# Reading a nanobody interface on a molybdenum-pterin-binding protein

The target is a molybdenum-pterin-binding protein from the Terrabacteria group, possibly just one domain of it. The site consists mostly of strands and their connecting loops.

Target sequence: MKLSAGNQFAGTVAKVSEGAVNGIVSIDVNGTIVSSTISMSAIRELGLEPGKKAYAVVKATDVMVGRGEHLALSARTDNVREHHPEKI

Starting nanobody: QVQLQESGGGLVQAGGSLRLSCAASGRTSSIDYMGWFRQAPGKEREFVATILLITGKPYYTDSVKGRFTISRDNAKNTVYLQMNSLKPDDTAVYYCAALSLSDGSVRLPSRYDYWGQGTQVTVSS

Co-folded model of the target and the binder:
């Protein structure tokens, strides 16, 4: 399968957190965990479970760049100072 | 919550071996990785090894590859660090740590939610 997105990171499924309609698939890319929220039907169709090979695919325009050790991501729910990140 | 208890530290001559153990108790179903970090006096805590509990996939820092082996026994909620060919530079307090699912590097201490109290490893020359 070929995709137009240039950022394709080969990894292994570390965890699938199922919900009623959607699930969270966490992919271990050489020790970096990248998560995606997708439908439960897609999870079943792709056969995603821990240990399976999978790609984390990201459009270049969705990649943010930060420097240093103090990057704070406003989308995290446990970072509640002055932002309300979207719930998962 | 999760509690972590290390054991197996001690004094050993260079070239020797030790096996560290870390037993997890409490809500252990919530943890995904368990691993080891170490801190020598005057230095920052550094990554040593970690293992994904569900699959057994390990990661190591470069300086311990080929000498240290991390393993797990999920029935006992325990991970082990077999340390062979020990060097004086391996002298440190070794901390067991556990990571609940979070995005980012499993090599970073800031990602680990639970920590043991540490066990001293001293390698004499």
């Amino acid at each position: 399968m070929k995709l137009s997105a240039g950022n394709q990171f080969a990894g292994t499924v570390a965890k699938v957190s199922e919900g009623a309609v959607n699930g969270i698939v966490s992919i271990d890319v050489n020790g970096t965990i990248v998560s995606s929220t997708i439908s439960m039907s897609a999870i079943r169709e792709l056969g995603l479970e821990p240990g399976k090979k999978a790609y984390a695919v990201v459009k270049a325009t969705d990649v943010m760049v930060g420097r240093g050790e103090h990057l704070a991501l406003s989308a995290r729910t446990d970072n509640v100072r002055e932002h309300h990140p979207e719930k998962i | 919550q999760v509690q972590l208890q290390e054991s197996g530290g001690g004094l050993v001559q260079a070239g020797g071996s030790l096996r560290l153990s870390c037993a997890a108790s409490g809500r252990t179903s919530s943890i995904d990785y368990m691993g080891w970090f170490r801190q020598a006096p005057g230095k920052e805590r550094e990554f040593v090894a970690t293992i994904l509990l569900i699959t057994g996939k390990p990661y190591y820092t470069d300086s311990v590859k080929g000498r240290f082996t991390i393993s797990r026994d999920n029935a006992k909620n325990t991970v082990y660090l077999q340390m062979n060919s020990l060097k004086p530079d391996d002298t440190a307090v070794y901390y067991c740590a556990a990571l609940s699912l979070s995005d980012g590097s499993v090599r970073l201490p800031s990602r680990y939610d639970y920590w043991g109290q540490g066990t001293q490893v001293t390698v004499s020359s």

Numbering runs sequentially along each chain, not by an antibody scheme. Nothing here has been made or assayed, so every structure and outcome is a prediction.

Initially, the binder's Tyr33 and Tyr59 hydrogen-bond to target Asp28, and its Asp32 forms a salt bridge with Lys15. In CDR3, Gly104 and Val106 pair backbone to backbone with target Ile33 and Gly31.

## Mutant 1

Adding I54V, L101P and S102I should make binding tighter. In CDR2, Val54 touches target Gly51 as well as Pro50. In CDR3, Pro101 keeps only Ile33 of leucine's target contacts, while Ile102 gains a backbone hydrogen bond to Ser35. The binder repositions, and its Ser100 now bonds to target Lys15. Proline may help by stiffening the loop. All three carry forward.

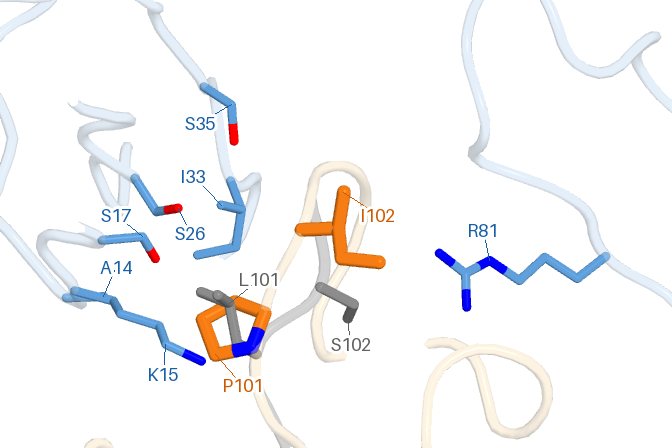
L101P and S102I near target Lys15, Ile33 and Ser35, with old side chains gray, new ones orange and target residues blue. These views use one predicted model apiece and draw its polar contacts as dashes; a bond that most other predictions lack is treated as absent in the text.

## Mutant 2

If G104S, S105R and L108F are introduced, the predicted verdict is severe impairment. No reliable complex emerges to inspect. Gly104 is one suspect, since a side chain there could disturb the pairing with target Ile33.

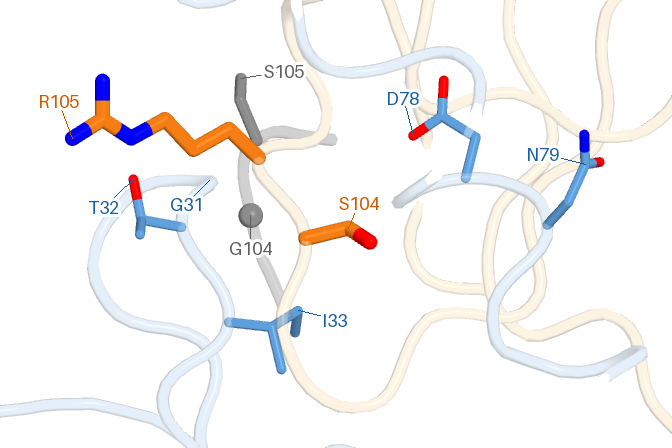
G104S and S105R near target Gly31, Thr32 and Ile33.

## Mutant 3

Versus the running best, S100N with S105H is predicted to bind worse. Asn100 preserves the bond to target Lys15, and His105 adds one to Thr32. However, the binder moves and its Arg107 loses the target's Asn30 backbone, which may offset that gain.

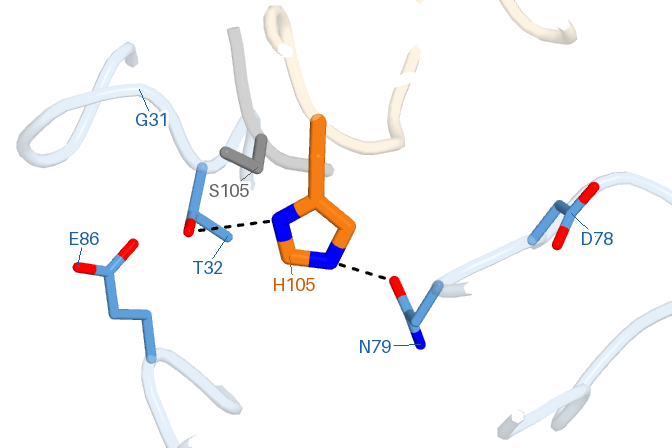
S105H near target Gly31, Thr32 and Asn79.

## Mutant 4

Bearing V54I, Y59N and R111G, the binder is expected to bind less strongly. Ile54 gives up target Gly51, and Gly111 makes no lasting contact. Tyr59 lies across target Asp28, Asn30 and Gly31, whereas the shorter Asn59 bonds only to the Asn30 backbone. Losing the ring is a plausible cost.

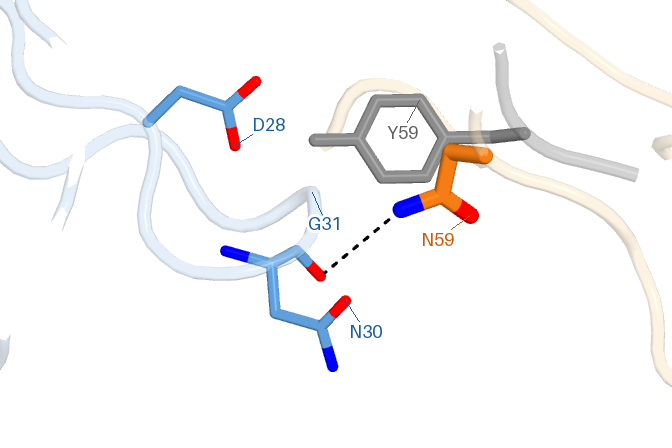
Y59N beside target Asp28, Asn30 and Gly31.

## Mutant 5

T55K, G104I and Y112V probably impair binding badly. Lys55 gains contact with target Gly51, Ile104 retains the backbone bond to Ile33, and position 112 stays off the interface. The binder shifts, but these contacts don't explain the drop.

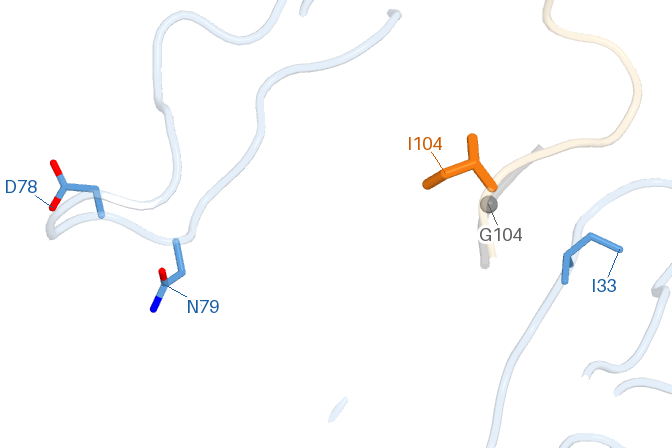
G104I near target Ile33, Asp78 and Asn79.

## Mutant 6

Adding Y59R and I102F should make binding much weaker. Arg59 forms a salt bridge with target Asp28 but loses tyrosine's bond to the Gly31 backbone. Phe102 adds contact with target Ile24 and Ser35, while binder Val54 leaves Gly51. A flexible, charged chain may be a poor substitute for the flat tyrosine ring, although Phe102 could also be responsible.

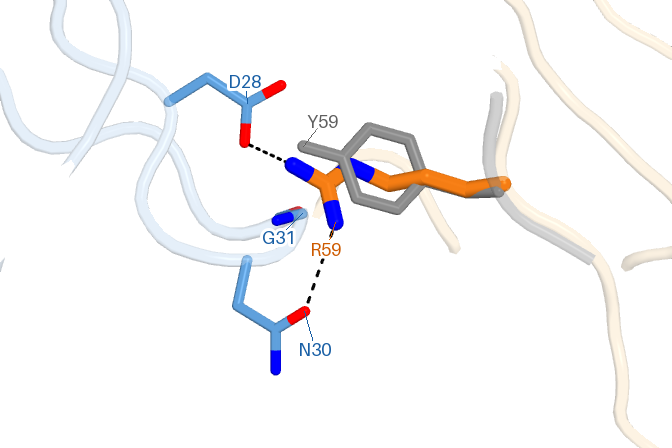
Y59R beside target Asp28, Asn30 and Gly31.

## Mutant 7

With D103Y, L108F and Y112W, the predicted verdict is a large impairment. Tyr103 removes a negative charge near target Asp78 and rests against Arg76, while the other two rings find no stable partner. That looks favorable on paper, so the contacts leave this result unexplained.

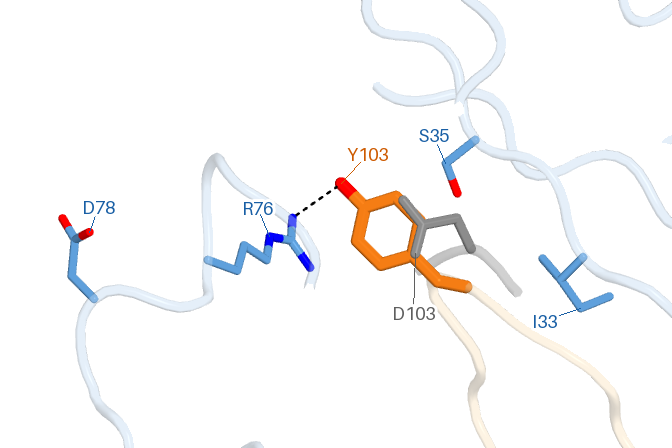
D103Y near target Arg76 and Asp78.

## Mutant 8

Versus the running best, L52W with I102V binds worse in the model. Trp52 spreads from target Ala14 onto Thr12 and Val13, and position 102 switches its backbone bond from Ser35 to Ser26. Meanwhile, binder Tyr33 loses Ala14, and Val54 loses Pro50 and Gly51. The bulky indole may be displacing its neighbors.

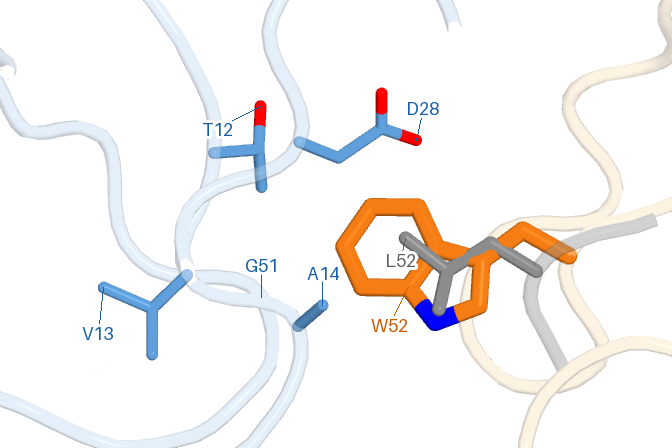
L52W near target Thr12, Val13 and Ala14.

## Mutant 9

Bearing D32V, I102S and S105P, the binder should hold the target less strongly. Val32 adds target Ala14 to its Lys15 contact, and Pro105 only grazes the surface. Ser102 loses the backbone bond to target Ser35, and binder Ser100 lets go of Lys15, so a loosened CDR3 may be the problem.

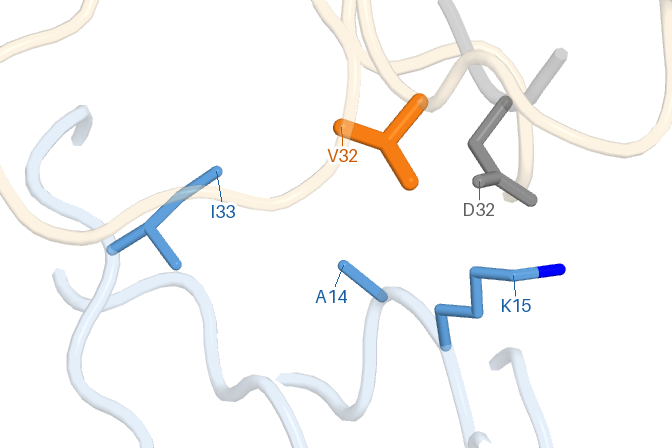
D32V near target Ala14, Lys15 and Ile33.

## Mutant 10

T55V, L108R and R111W probably improve binding. Valine, a nonpolar counterpart of threonine, settles against target Gly51, while Arg108 and Trp111 make no persistent contact. As the binder adjusts, its Leu52 reaches target Thr12 and Ile102 trades Ser35 for Ser26. A snugger CDR2 could explain the gain, and this trio joins the running best.

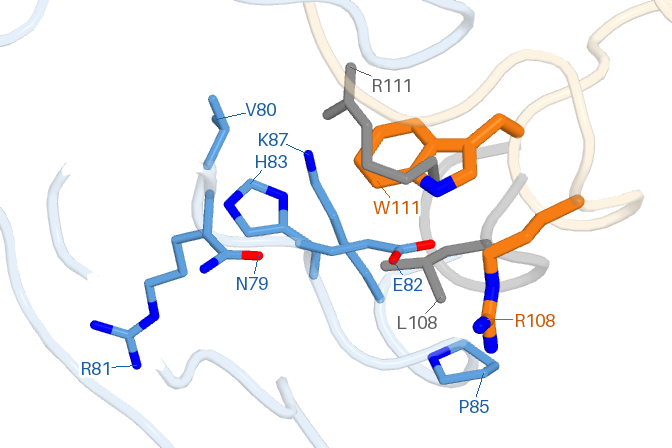
R111W and L108R near target Asn79, Arg81 and His83.

## Mutant 11

Adding D32L, I102V and G104L should weaken binding sharply. The mutations affect residues contacting target Lys15, Ser26 and Ile33, respectively. The mutant cannot be placed with confidence, so its contacts are unknown.

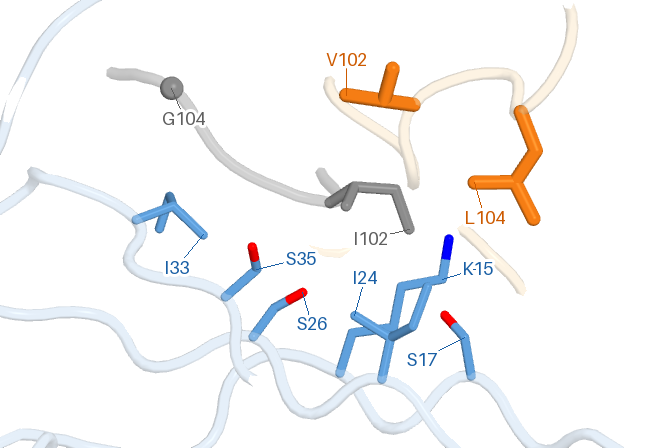
I102V and G104L near target Ser26, Ile33 and Ser35, with the mutant overlaid on the earlier design's pose.

## Mutant 12

If V54G, S100N and G104Q go in, the computed verdict is major impairment. Again, there is no trustworthy placement. Gly54 removes the side chain that meets target Pro50 and Gly51, and Gln104 adds bulk at the backbone pairing. Either could hurt.

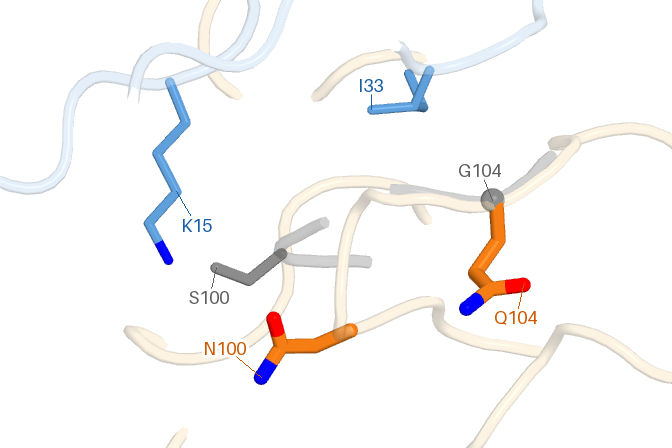
G104Q and S100N near target Lys15 and Ile33.

## Mutant 13

Against the running best, Y33H with S110G is predicted to bind far worse. His33 still bonds to target Asp28 but loses tyrosine's contacts with Ala14 and Ile33. Binder Pro101 also leaves Ile33, and Gly110 merely brushes the target's tail. The hydrogen bond apparently isn't enough without the nonpolar coverage.

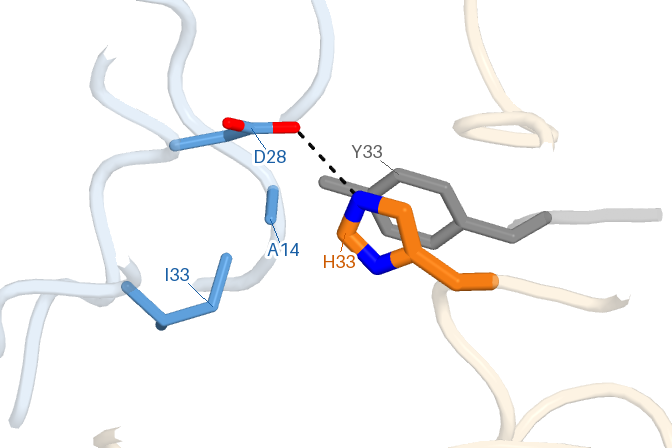
Y33H among target Ala14, Asp28 and Ile33.

## Mutant 14

Bearing V106I and R107N, the binder is expected to bind less tightly. Ile106 keeps valine's contacts with target Gly31 and Ile33, but the short Asn107 loses arginine's bond to the Asn30 backbone. Binder Tyr59 also drops its Gly31 bond. New bonds to target Lys15 seemingly don't compensate.

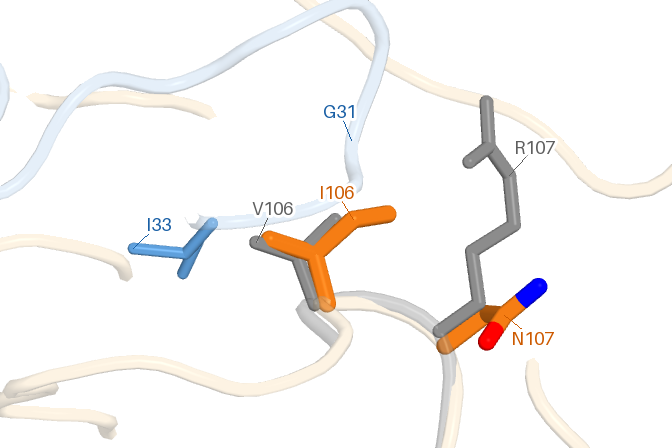
V106I and R107N near target Gly31 and Ile33, with the old binder overlaid on the new pose.

## Mutant 15

D32A, G104A and R107S probably impair binding severely, and no dependable complex results. Ser107 is likely too short to reach target Asn30. Ala104 adds just a methyl group, but even that may restrict a backbone shape that glycine allows.

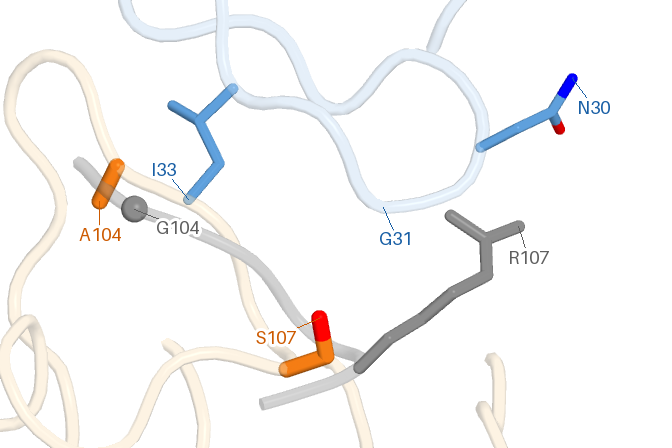
G104A and R107S near target Asn30, Gly31 and Ile33.

## Mutant 16

Adding D32V and S100N should make binding tighter. Val32 lies against target Ala14 and Lys15, suiting alanine's methyl and lysine's hydrocarbon stem. Asn100 keeps the hydrogen bond to Lys15, and binder Pro101 adds another through its backbone. Both mutations are kept. Each also appears in earlier, poorer mutants, so accompanying changes seem to matter.

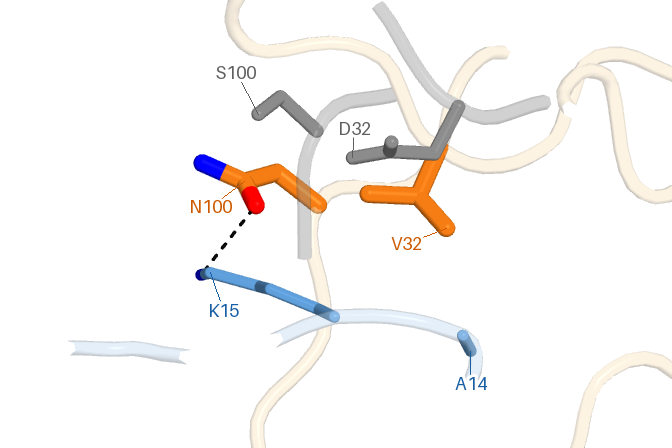
D32V and S100N beside target Ala14 and Lys15.

## What the predictions favor

Mutant 16 is the best overall, predicted to bind far better than the start. It carries D32V, I54V, T55V, S100N, L101P, S102I, L108R and R111W. Its interface is confidently modelled and includes a salt bridge from Arg108 to target Asp78.

Final nanobody: QVQLQESGGGLVQAGGSLRLSCAASGRTSSIVYMGWFRQAPGKEREFVATILLVVGKPYYTDSVKGRFTISRDNAKNTVYLQMNSLKPDDTAVYYCAALNPIDGSVRRPSWYDYWGQGTQVTVSS

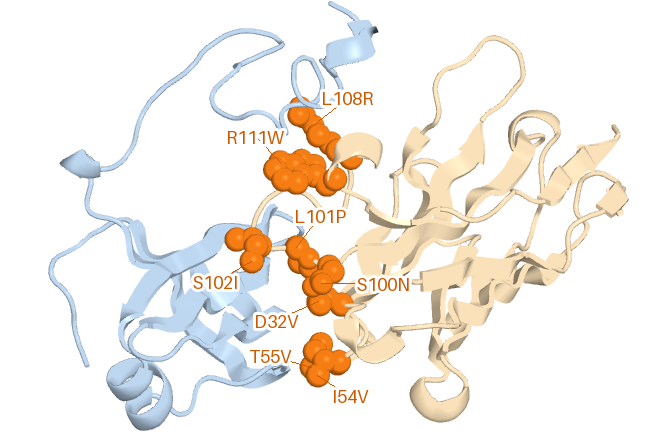
The whole final complex, with the target pale blue, the binder pale orange and side chains that differ from the start as orange spheres.

No mutation is tried alone, so these preferences are inferences. The predictions favor tyrosines at binder positions 33 and 59, which bond to target Asp28 while covering the surrounding surface. Modest aliphatic side chains at 32, 52, 54 and 55 suit the patch formed by target Thr12, Ala14, Pro50 and Gly51.

In CDR3, they favor a neutral hydrogen-bonding residue at 100 for target Lys15, followed by Pro101 and Ile102. Gly104 and Val106 supply the backbone pairing with target Ile33 and Gly31, and the long Arg107 reaches Asn30.

Above all, avoid a side chain at 104, since every mutant with one is predicted to bind far worse. Replacing either tyrosine, enlarging Leu52 or shortening Arg107 also looks unfavorable, even when the mutant gains contacts.